User: Which surface does this minibinder cover on the Sneathiella UPF0235 protein CMN55_05465?

Target: MTLPVRRGAAGAFLDIRLTPGAAQNRIEEIFMDGDGRVRLKVKVTAIPEKGKANEALVKLLAKSLKCGKGRIEVAAGKLDRNKTVLVLGDPAETEIDIKKWLETV

Starting binder: SSSGLSERERREIAYRALGYYYIARQAKKEGDEEYHEYAKNKLRRIFRENDIDEEFLREIEELAKREGIEFDYFH

The predicted pose of the binder on its target:
């Protein structure tokens, strides 16, 4: 199965399916969506209220990746459950770091 | 001033700038005006806080071309 990470010009993109209003904050499994794209399932307790779910997503990813929140932005799909997250940095190094991280989640 | 920065520091600033430029474009395409303005303000802050001069701006533009981003900060 391909990984939900790809090299971008300003870092690496991580494709996410976000479920807000969940019982716990959790990074779950990788799955293939019906559109053929591979995504990482993430659940957050925050409700889908103006930016709160996205903020919780960024906090959870930053904690898990052990990087500053300032490196993580929602690059596409800000208003959608299917999101593209950009992890800012050197594209090659960042893609490698995320691939290694995905082995641990 | 950006003239006192190492090559590594300049590259990190360049990737942050490119990242927010990309985000601003995506937010505009999605019709998210608030996020569009957020990303643009982040980009302006990066330029202001690092005293990006014309030479450094050319470095950012060259990196964008290499990475396949059409970077047009002033247009």
């Amino acid at each position: 199965m391909t990984l939900p990470v790809r090299r971008g010009a300003a870092g690496a993109f991580l494709d996410i399916r976000l479920t807000p209003g969940a019982a716990q904050n959790r990074i779950e499994e990788i799955f293939m969506d019906g559109d053929g794209r591979v995504r990482l399932k993430v659940k957050v307790t925050a409700i889908p209220e103006k930016g709160k779910a996205n903020e919780a997503l960024v906090k959870l990813l930053a904690k898990s990746l052990k990087c500053g929140k300032g490196r993580i932005e929602v690059a596409a799909g800000k208003l959608d459950r299917n999101k593209t997250v950009l992890v800012l940095g050197d594209p090659a190094e960042t893609e490698i770091d995320i691939k290694k991280w995905l082995e641990t989640v | 001033s950006s003239s006192g920065l190492s090559e590594r520091e300049r590259r990190e600033i360049a990737y942050r700038a490119l990242g927010y430029y990309y985000i601003a474009r995506q937010a505009k395409k999605e019709g998210d005006e608030e996020y569009h303005e957020y990303a643009k303000n982040k980009l302006r802050r990066i330029f202001r806080e690092n005293d990006i001069d014309e030479e450094f701006l050319r470095e950012i533009e060259e990196l964008a071309k290499r990475e396949g981003i059409e970077f047009d900060y002033f247009h």

Expert: It covers strands bearing the target's Phe13, Glu73 to Ala76 and Leu88, plus loops around its Ala9, Lys78 and Asp90. Every structure and outcome here comes from a computed prediction of the interface, not from measurement.

User: What happens with phenylalanine in place of the binder's Tyr15, asparagine in place of Ile23 and tyrosine in place of Glu67?

Expert: Predicted binding is greatly reduced, so the starting design remains the reference, our running best. Originally Tyr15 rests against target Ala9, Ala10 and Gly89 to Pro91, Ile23 against target Glu73 and Ala75, and Glu67 against target Ala9. The mutant cannot be placed reliably, leaving the cause open.

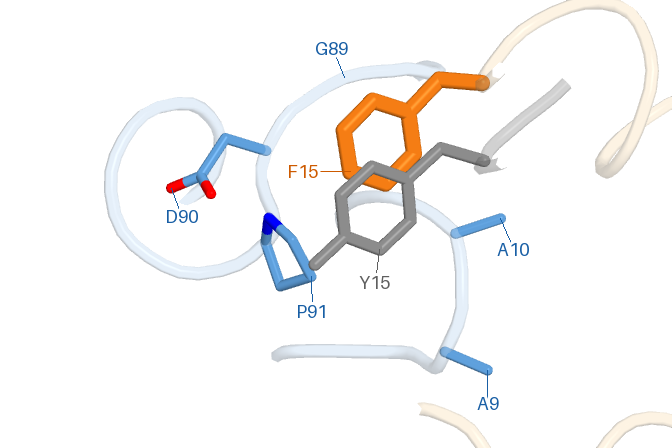
Phenylalanine in place of Tyr15, with the old side chain gray, the new one orange, and target Ala9, Ala10 and Gly89 to Pro91 blue. Only one of the repeated predictions is pictured each time, with dashes for its possible hydrogen bonds; only those that persist from model to model count as bonds in the text.

User: And phenylalanine in place of both Tyr22 and Tyr35?

Expert: This mutant underperforms badly in silico, with no dependable pose. In the reference, Tyr22 touches target Phe13 and Ala75, while Tyr35 hydrogen-bonds to target Glu73 and the Val74 backbone. Phenylalanine lacks the hydroxyl for those bonds, which may contribute.

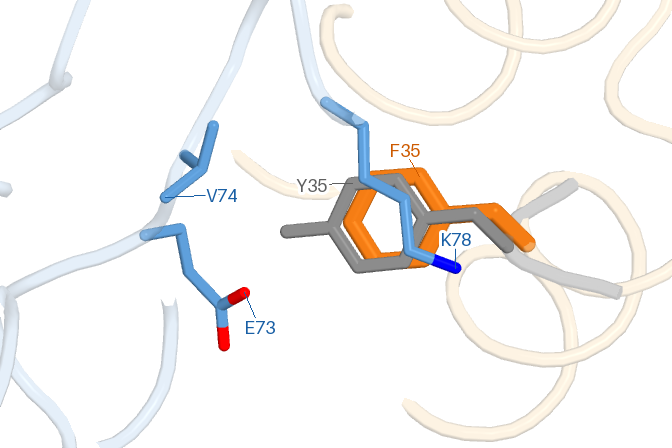
Phenylalanine in place of Tyr35, near target Glu73, Val74 and Lys78.

User: Threonine in place of Ser6 and phenylalanine in place of Leu63?

Expert: Predicted binding is improved, and this becomes the reference. Neither position contacts the target steadily, before or after. Binder Tyr15 gains a hydrogen bond to target Asp90, suggesting an indirect effect.

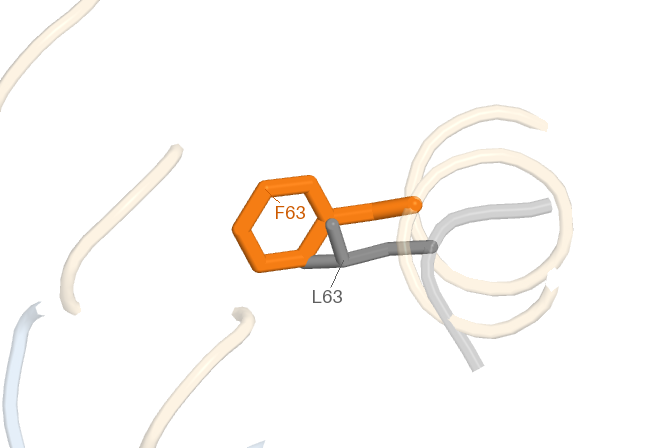
Phenylalanine in place of Leu63, with no target residue close enough to draw.

User: Lysine in place of Arg10 and tryptophan in place of Glu12?

Expert: The pair outperforms the reference in silico and is carried forward. Position 10 still lacks steady contact, but Trp12 reaches target Arg71 and Leu88, where glutamate had no lasting partner. Its broad ring plausibly covers their nonpolar parts.

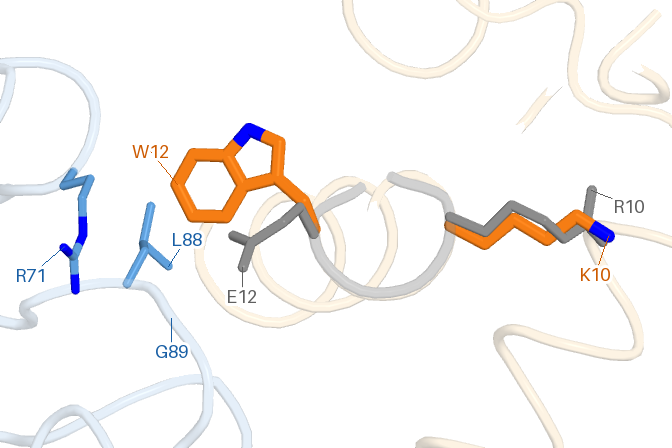
Tryptophan in place of Glu12 and lysine in place of Arg10, with target Arg71, Leu88 and Gly89.

User: Aspartate in place of Gly19, valine in place of Gln26 and leucine in place of Glu67?

Expert: Predicted binding is sharply reduced, and the pose is uncertain. Reference Gln26 meets target Ala76, Glu67 meets target Ala9, and Gly19 grazes target Ala10, Leu86 and Leu88. That tight, nonpolar spot probably suits a charged aspartate poorly.

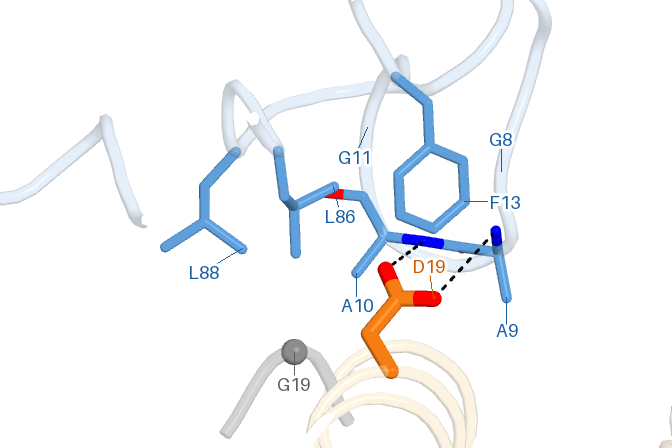
Aspartate in place of Gly19, near target Ala10, Phe13, Leu86 and Leu88.

User: Isoleucine in place of Asp32, valine in place of Tyr35 and lysine in place of Tyr38?

Expert: This underperforms in silico. Ile32 settles against target Leu79, which aspartate only brushed, and Val35 still touches target Lys78. However, both tyrosines' hydrogen bonds to target Glu73 disappear, as does the bond to the target's Val74 backbone, probably outweighing the new packing.

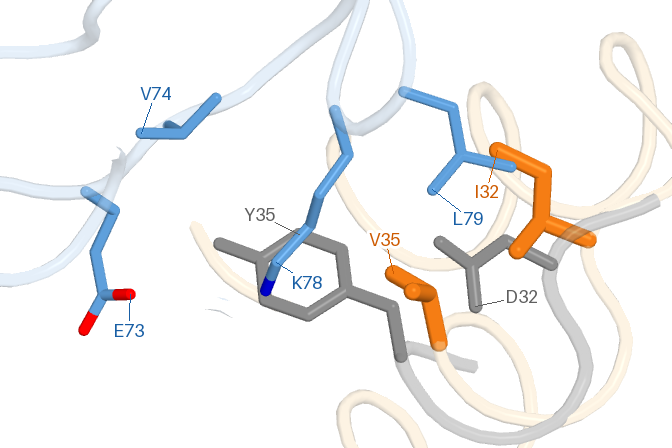
Valine in place of Tyr35 and isoleucine in place of Asp32, near target Glu73, Val74, Lys78 and Leu79.

User: Lysine in place of Glu30, glutamine in place of Tyr38 and leucine in place of Phe63?

Expert: Predicted binding is much reduced, and no reliable complex emerges. Reference Glu30 lies against target Ala76 and hydrogen-bonds to the target's Gly77 backbone, presumably as an acceptor, a role lysine cannot fill. Replacing Tyr38 at target Glu73, or Phe63 near target Ala9, may also matter.

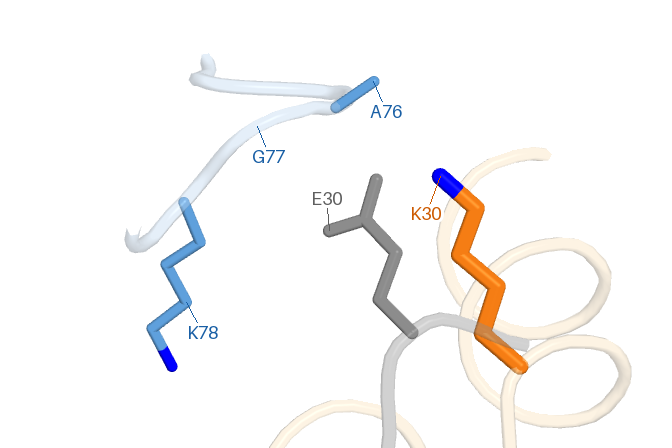
Lysine in place of Glu30, near target Ala76, Gly77 and Lys78.

User: Methionine in place of Gln26, proline in place of Glu30 and serine in place of Glu67?

Expert: In silico, it underperforms by a wide margin. Ser67 still meets target Ala9, but positions 26 and 30 let go of target Ala76 and Gly77. Binder Tyr22 loses target Ala75, and binder Tyr35 its bond to target Glu73. Proline may distort the first helix.

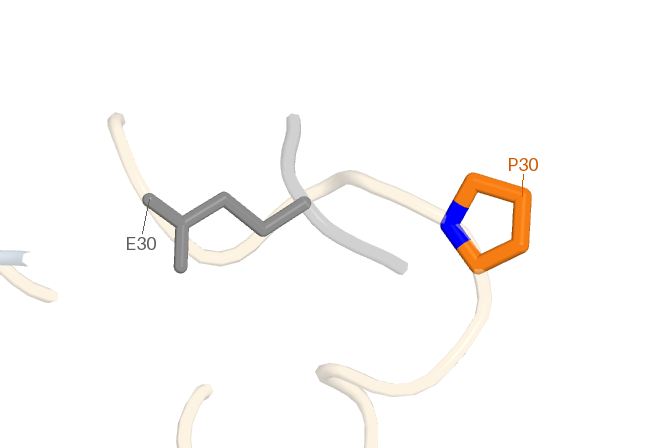
Proline in place of Glu30, with the old binder overlaid on the new pose and no target residue close enough to draw.

User: Tryptophan in place of Leu18, tyrosine in place of Gln26 and histidine in place of Glu30?

Expert: Predicted binding falls steeply. Leu18 originally skims target Ala9 and Ala10, and the other two touch target Ala76. Bulky rings might crowd these spots, but the modelled pose is too uncertain to tell.

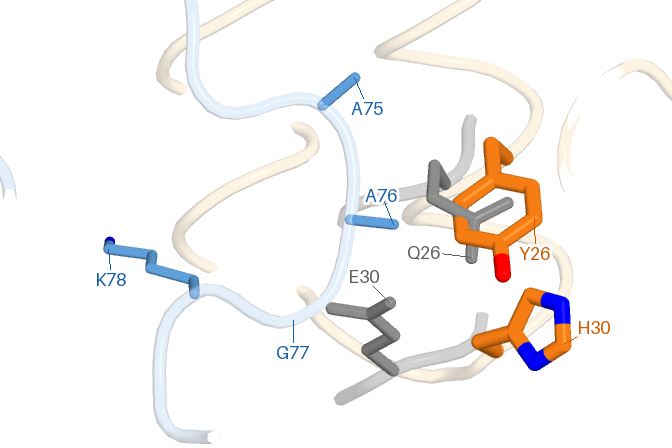
Tyrosine in place of Gln26 and histidine in place of Glu30, near target Ala75 to Lys78.

User: Alanine in place of Glu30 and leucine in place of Glu67?

Expert: The mutant strongly underperforms in silico. Leu67 retains target Ala9, and binder Trp12 adds target Gly89. Ala30 reaches neither target Ala76 nor Gly77, making the missing glutamate the likelier cause.

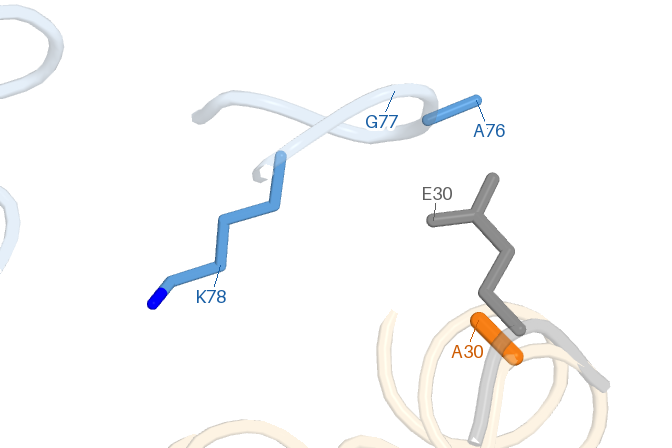
Alanine in place of Glu30, near target Ala76, Gly77 and Lys78.

User: Histidine in place of Tyr20, and tyrosine in place of both Glu30 and Phe63?

Expert: Predicted binding is greatly reduced. His20 preserves a hydrogen bond to target Glu73, Tyr63 adds one to the target's Ala9 backbone, and binder Asp32 forms a salt bridge with target Lys78. These apparently cannot offset losing position 30's contacts, Tyr22's contact with target Ala75 and Tyr35's bond to target Glu73.

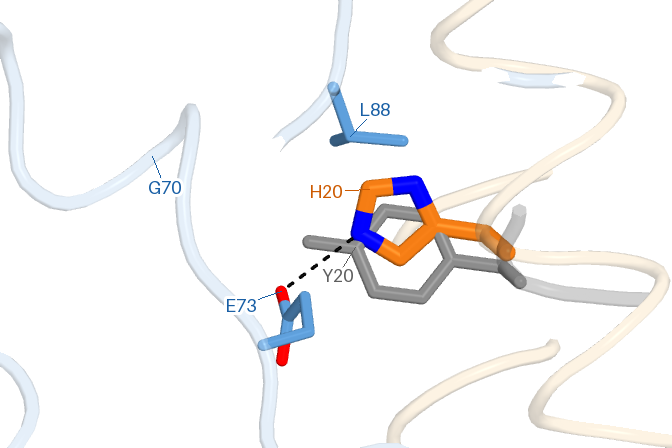
Histidine in place of Tyr20, near target Gly70, Glu73 and Leu88.

User: Isoleucine in place of Ala14, valine in place of Ile46 and asparagine in place of Glu67?

Expert: This outperforms the reference in silico and replaces it. The contacts do not explain why: positions 14 and 46 remain off the interface, position 67 loosens its contact with target Ala9, and binder Tyr20 loses its bond to target Glu73.

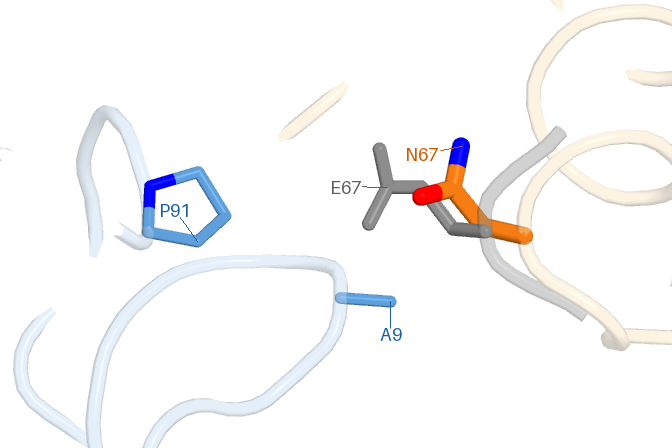
Asparagine in place of Glu67, near target Ala9 and Pro91.

User: Isoleucine in place of Gln26 and tryptophan in place of Asp32?

Expert: A large drop in predicted binding follows. Trp32 covers target Ala76 to Lys78, where aspartate made little contact, but binder positions 26 and 30 stop packing against target Ala76, and Tyr22 leaves target Ala75. The ring may displace its neighbours.

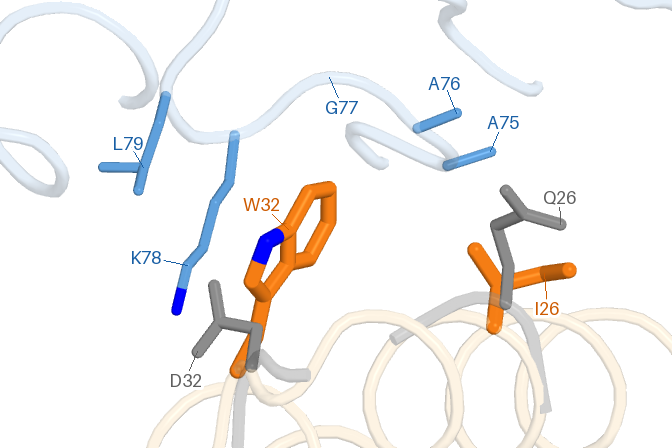
Tryptophan in place of Asp32 and isoleucine in place of Gln26, near target Ala75 to Leu79.

User: Leucine in place of Tyr22, serine in place of Glu30 and arginine in place of Phe63?

Expert: Predicted binding is reduced. Leu22 gives up target Phe13 and Ala75 and merely brushes target Ala9, perhaps lacking the ring's reach. Ser30 and Arg63 find no steady partner, while binder Gln26 and Ile69 lose target Ala76 and Ala9, respectively.

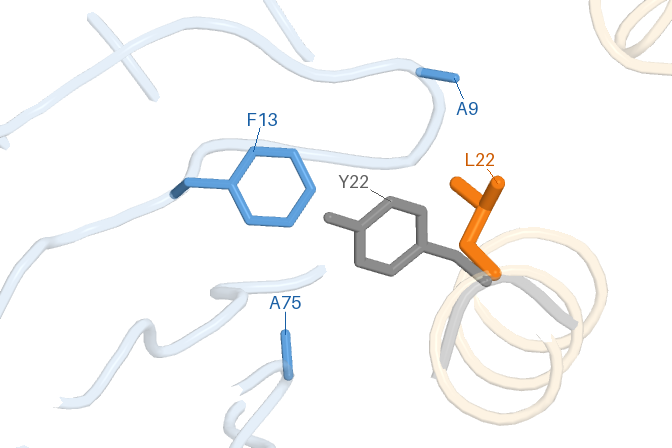
Leucine in place of Tyr22, near target Ala9, Phe13 and Ala75.

User: Tyrosine in place of Gln26, leucine in place of Tyr35 and arginine in place of Tyr38?

Expert: It underperforms heavily in silico. Tyr26 keeps target Ala76, but the replaced tyrosines' bonds to target Val74 and Glu73 vanish, and binder Glu30 disengages. Arg38 hardly reaches target Glu73, suggesting that opposite charge alone is insufficient.

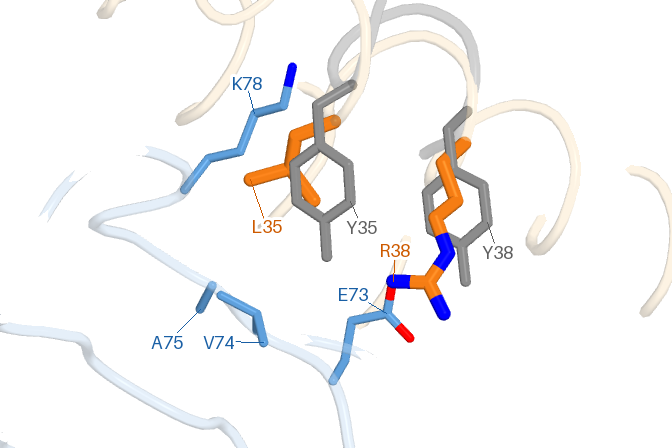
Leucine in place of Tyr35 and arginine in place of Tyr38, near target Glu73 to Ala75 and Lys78.

User: Glutamate in place of Gln26 and asparagine in place of Glu30?

Expert: Here predicted binding is reduced. Glu26 slips off target Ala76, and Asn30 seems too short to bond with target Gly77. Binder Tyr22 loses target Ala75, although binder Ile23 gains target Leu86 and binder Asp32 pairs with target Lys78.

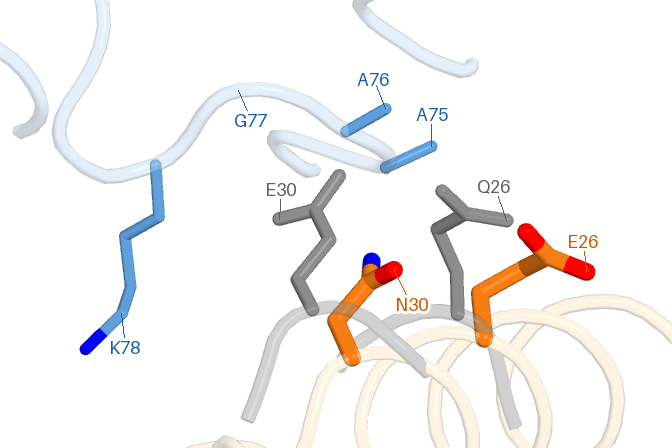
Asparagine in place of Glu30 and glutamate in place of Gln26, near target Ala75 to Lys78.

User: Histidine in place of Tyr15 and arginine in place of Glu30?

Expert: The mutant greatly underperforms in silico, without a trustworthy pose. Histidine may fall short of Tyr15's hydrogen bond to target Asp90, and arginine is a poor substitute for an acceptor at target Gly77.

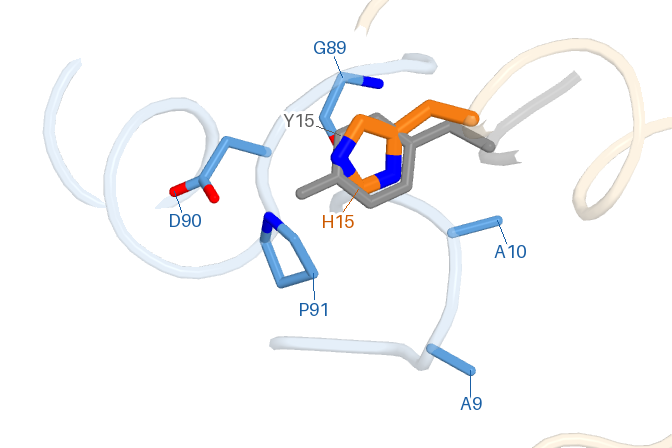
Histidine in place of Tyr15, near target Ala9, Ala10 and Gly89 to Pro91.

User: Arginine in place of Glu30, methionine in place of Asp32 and tyrosine in place of Phe63?

Expert: Predicted binding is sharply reduced. Met32 leans on target Leu79 and position 63 stays peripheral, but Arg30 loses the glutamate's contacts. Binder Tyr15, Tyr22 and Gln26 lose target Ala10, Ala75 and Ala76, respectively, suggesting that the first helix shifts.

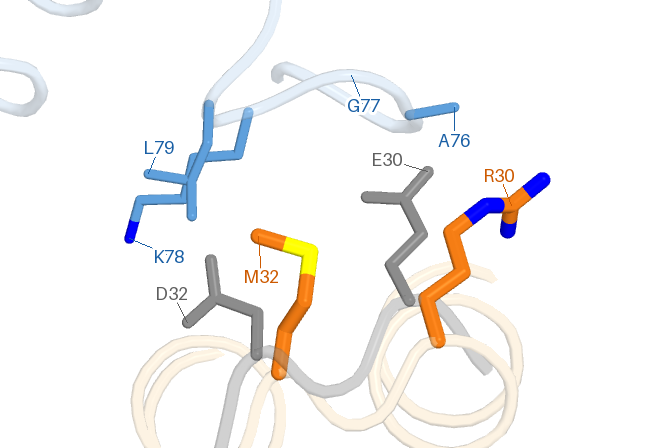
Methionine in place of Asp32 and arginine in place of Glu30, near target Ala76 to Leu79.

User: Arginine in place of both Glu30 and Lys42?

Expert: This underperforms severely in silico. Arg42 turns a glancing contact with target Glu73 into a salt bridge, and binder Tyr20 regains its bond there. Yet Arg30 lacks the bond to target Gly77, and binder Tyr22, Gln26 and Tyr38 lose packing, which probably costs more.

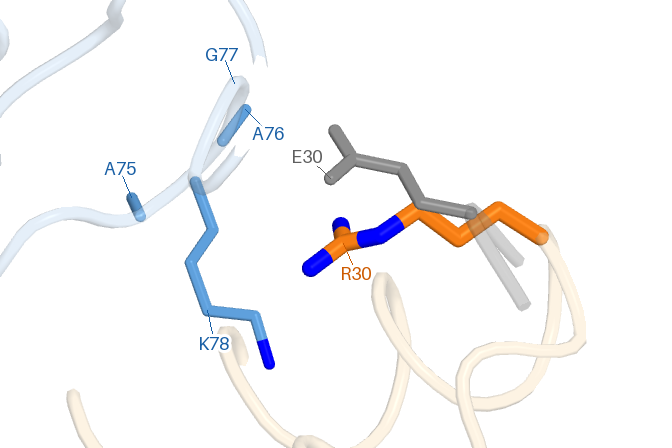
Arginine in place of Glu30, near target Ala75 to Lys78.

User: Which design is best overall?

Expert: The reference carrying Thr6, Lys10, Trp12, Ile14, Val46, Phe63 and Asn67, which far outperforms the start in silico.

Its sequence: SSSGLTEREKRWIIYRALGYYYIARQAKKEGDEEYHEYAKNKLRRVFRENDIDEEFLREIEEFAKRNGIEFDYFH

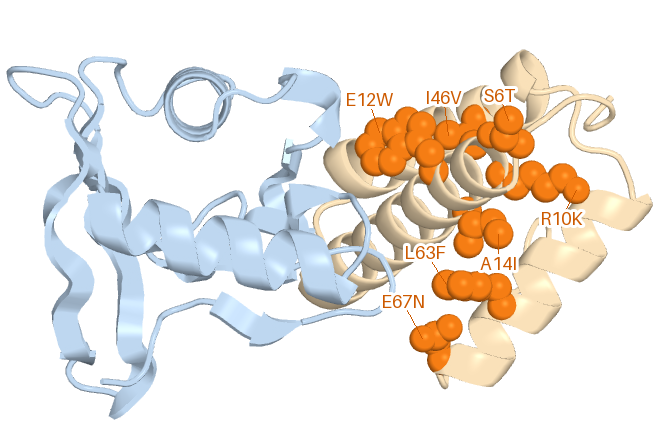
The final complex, with the target pale blue, the binder pale orange and side chains differing from the start as orange spheres.

User: What does this target want from a binder?

Expert: The predictions favor aromatic rings along the first helix: Trp12 on target Arg71, Leu88 and Gly89, Tyr15 bonded to target Asp90, and Tyr22 on target Phe13 and Ala75. Binder Tyr20, Ile23 and Gln26 add packing along target Glu73 to Ala76, and nonpolar Ile69 covers target Ala9.

They also favor well-placed hydrogen bonds: binder Glu30 and Tyr35 to the target backbone at Gly77 and Val74, respectively, and binder Tyr38 to target Glu73. Every mutant replacing any of these three underperforms in silico, though always with other changes alongside. The predictions argue against trading those bonds for salt bridges or loop packing and, more tentatively, against charge at binder position 19 or replacing Gln26.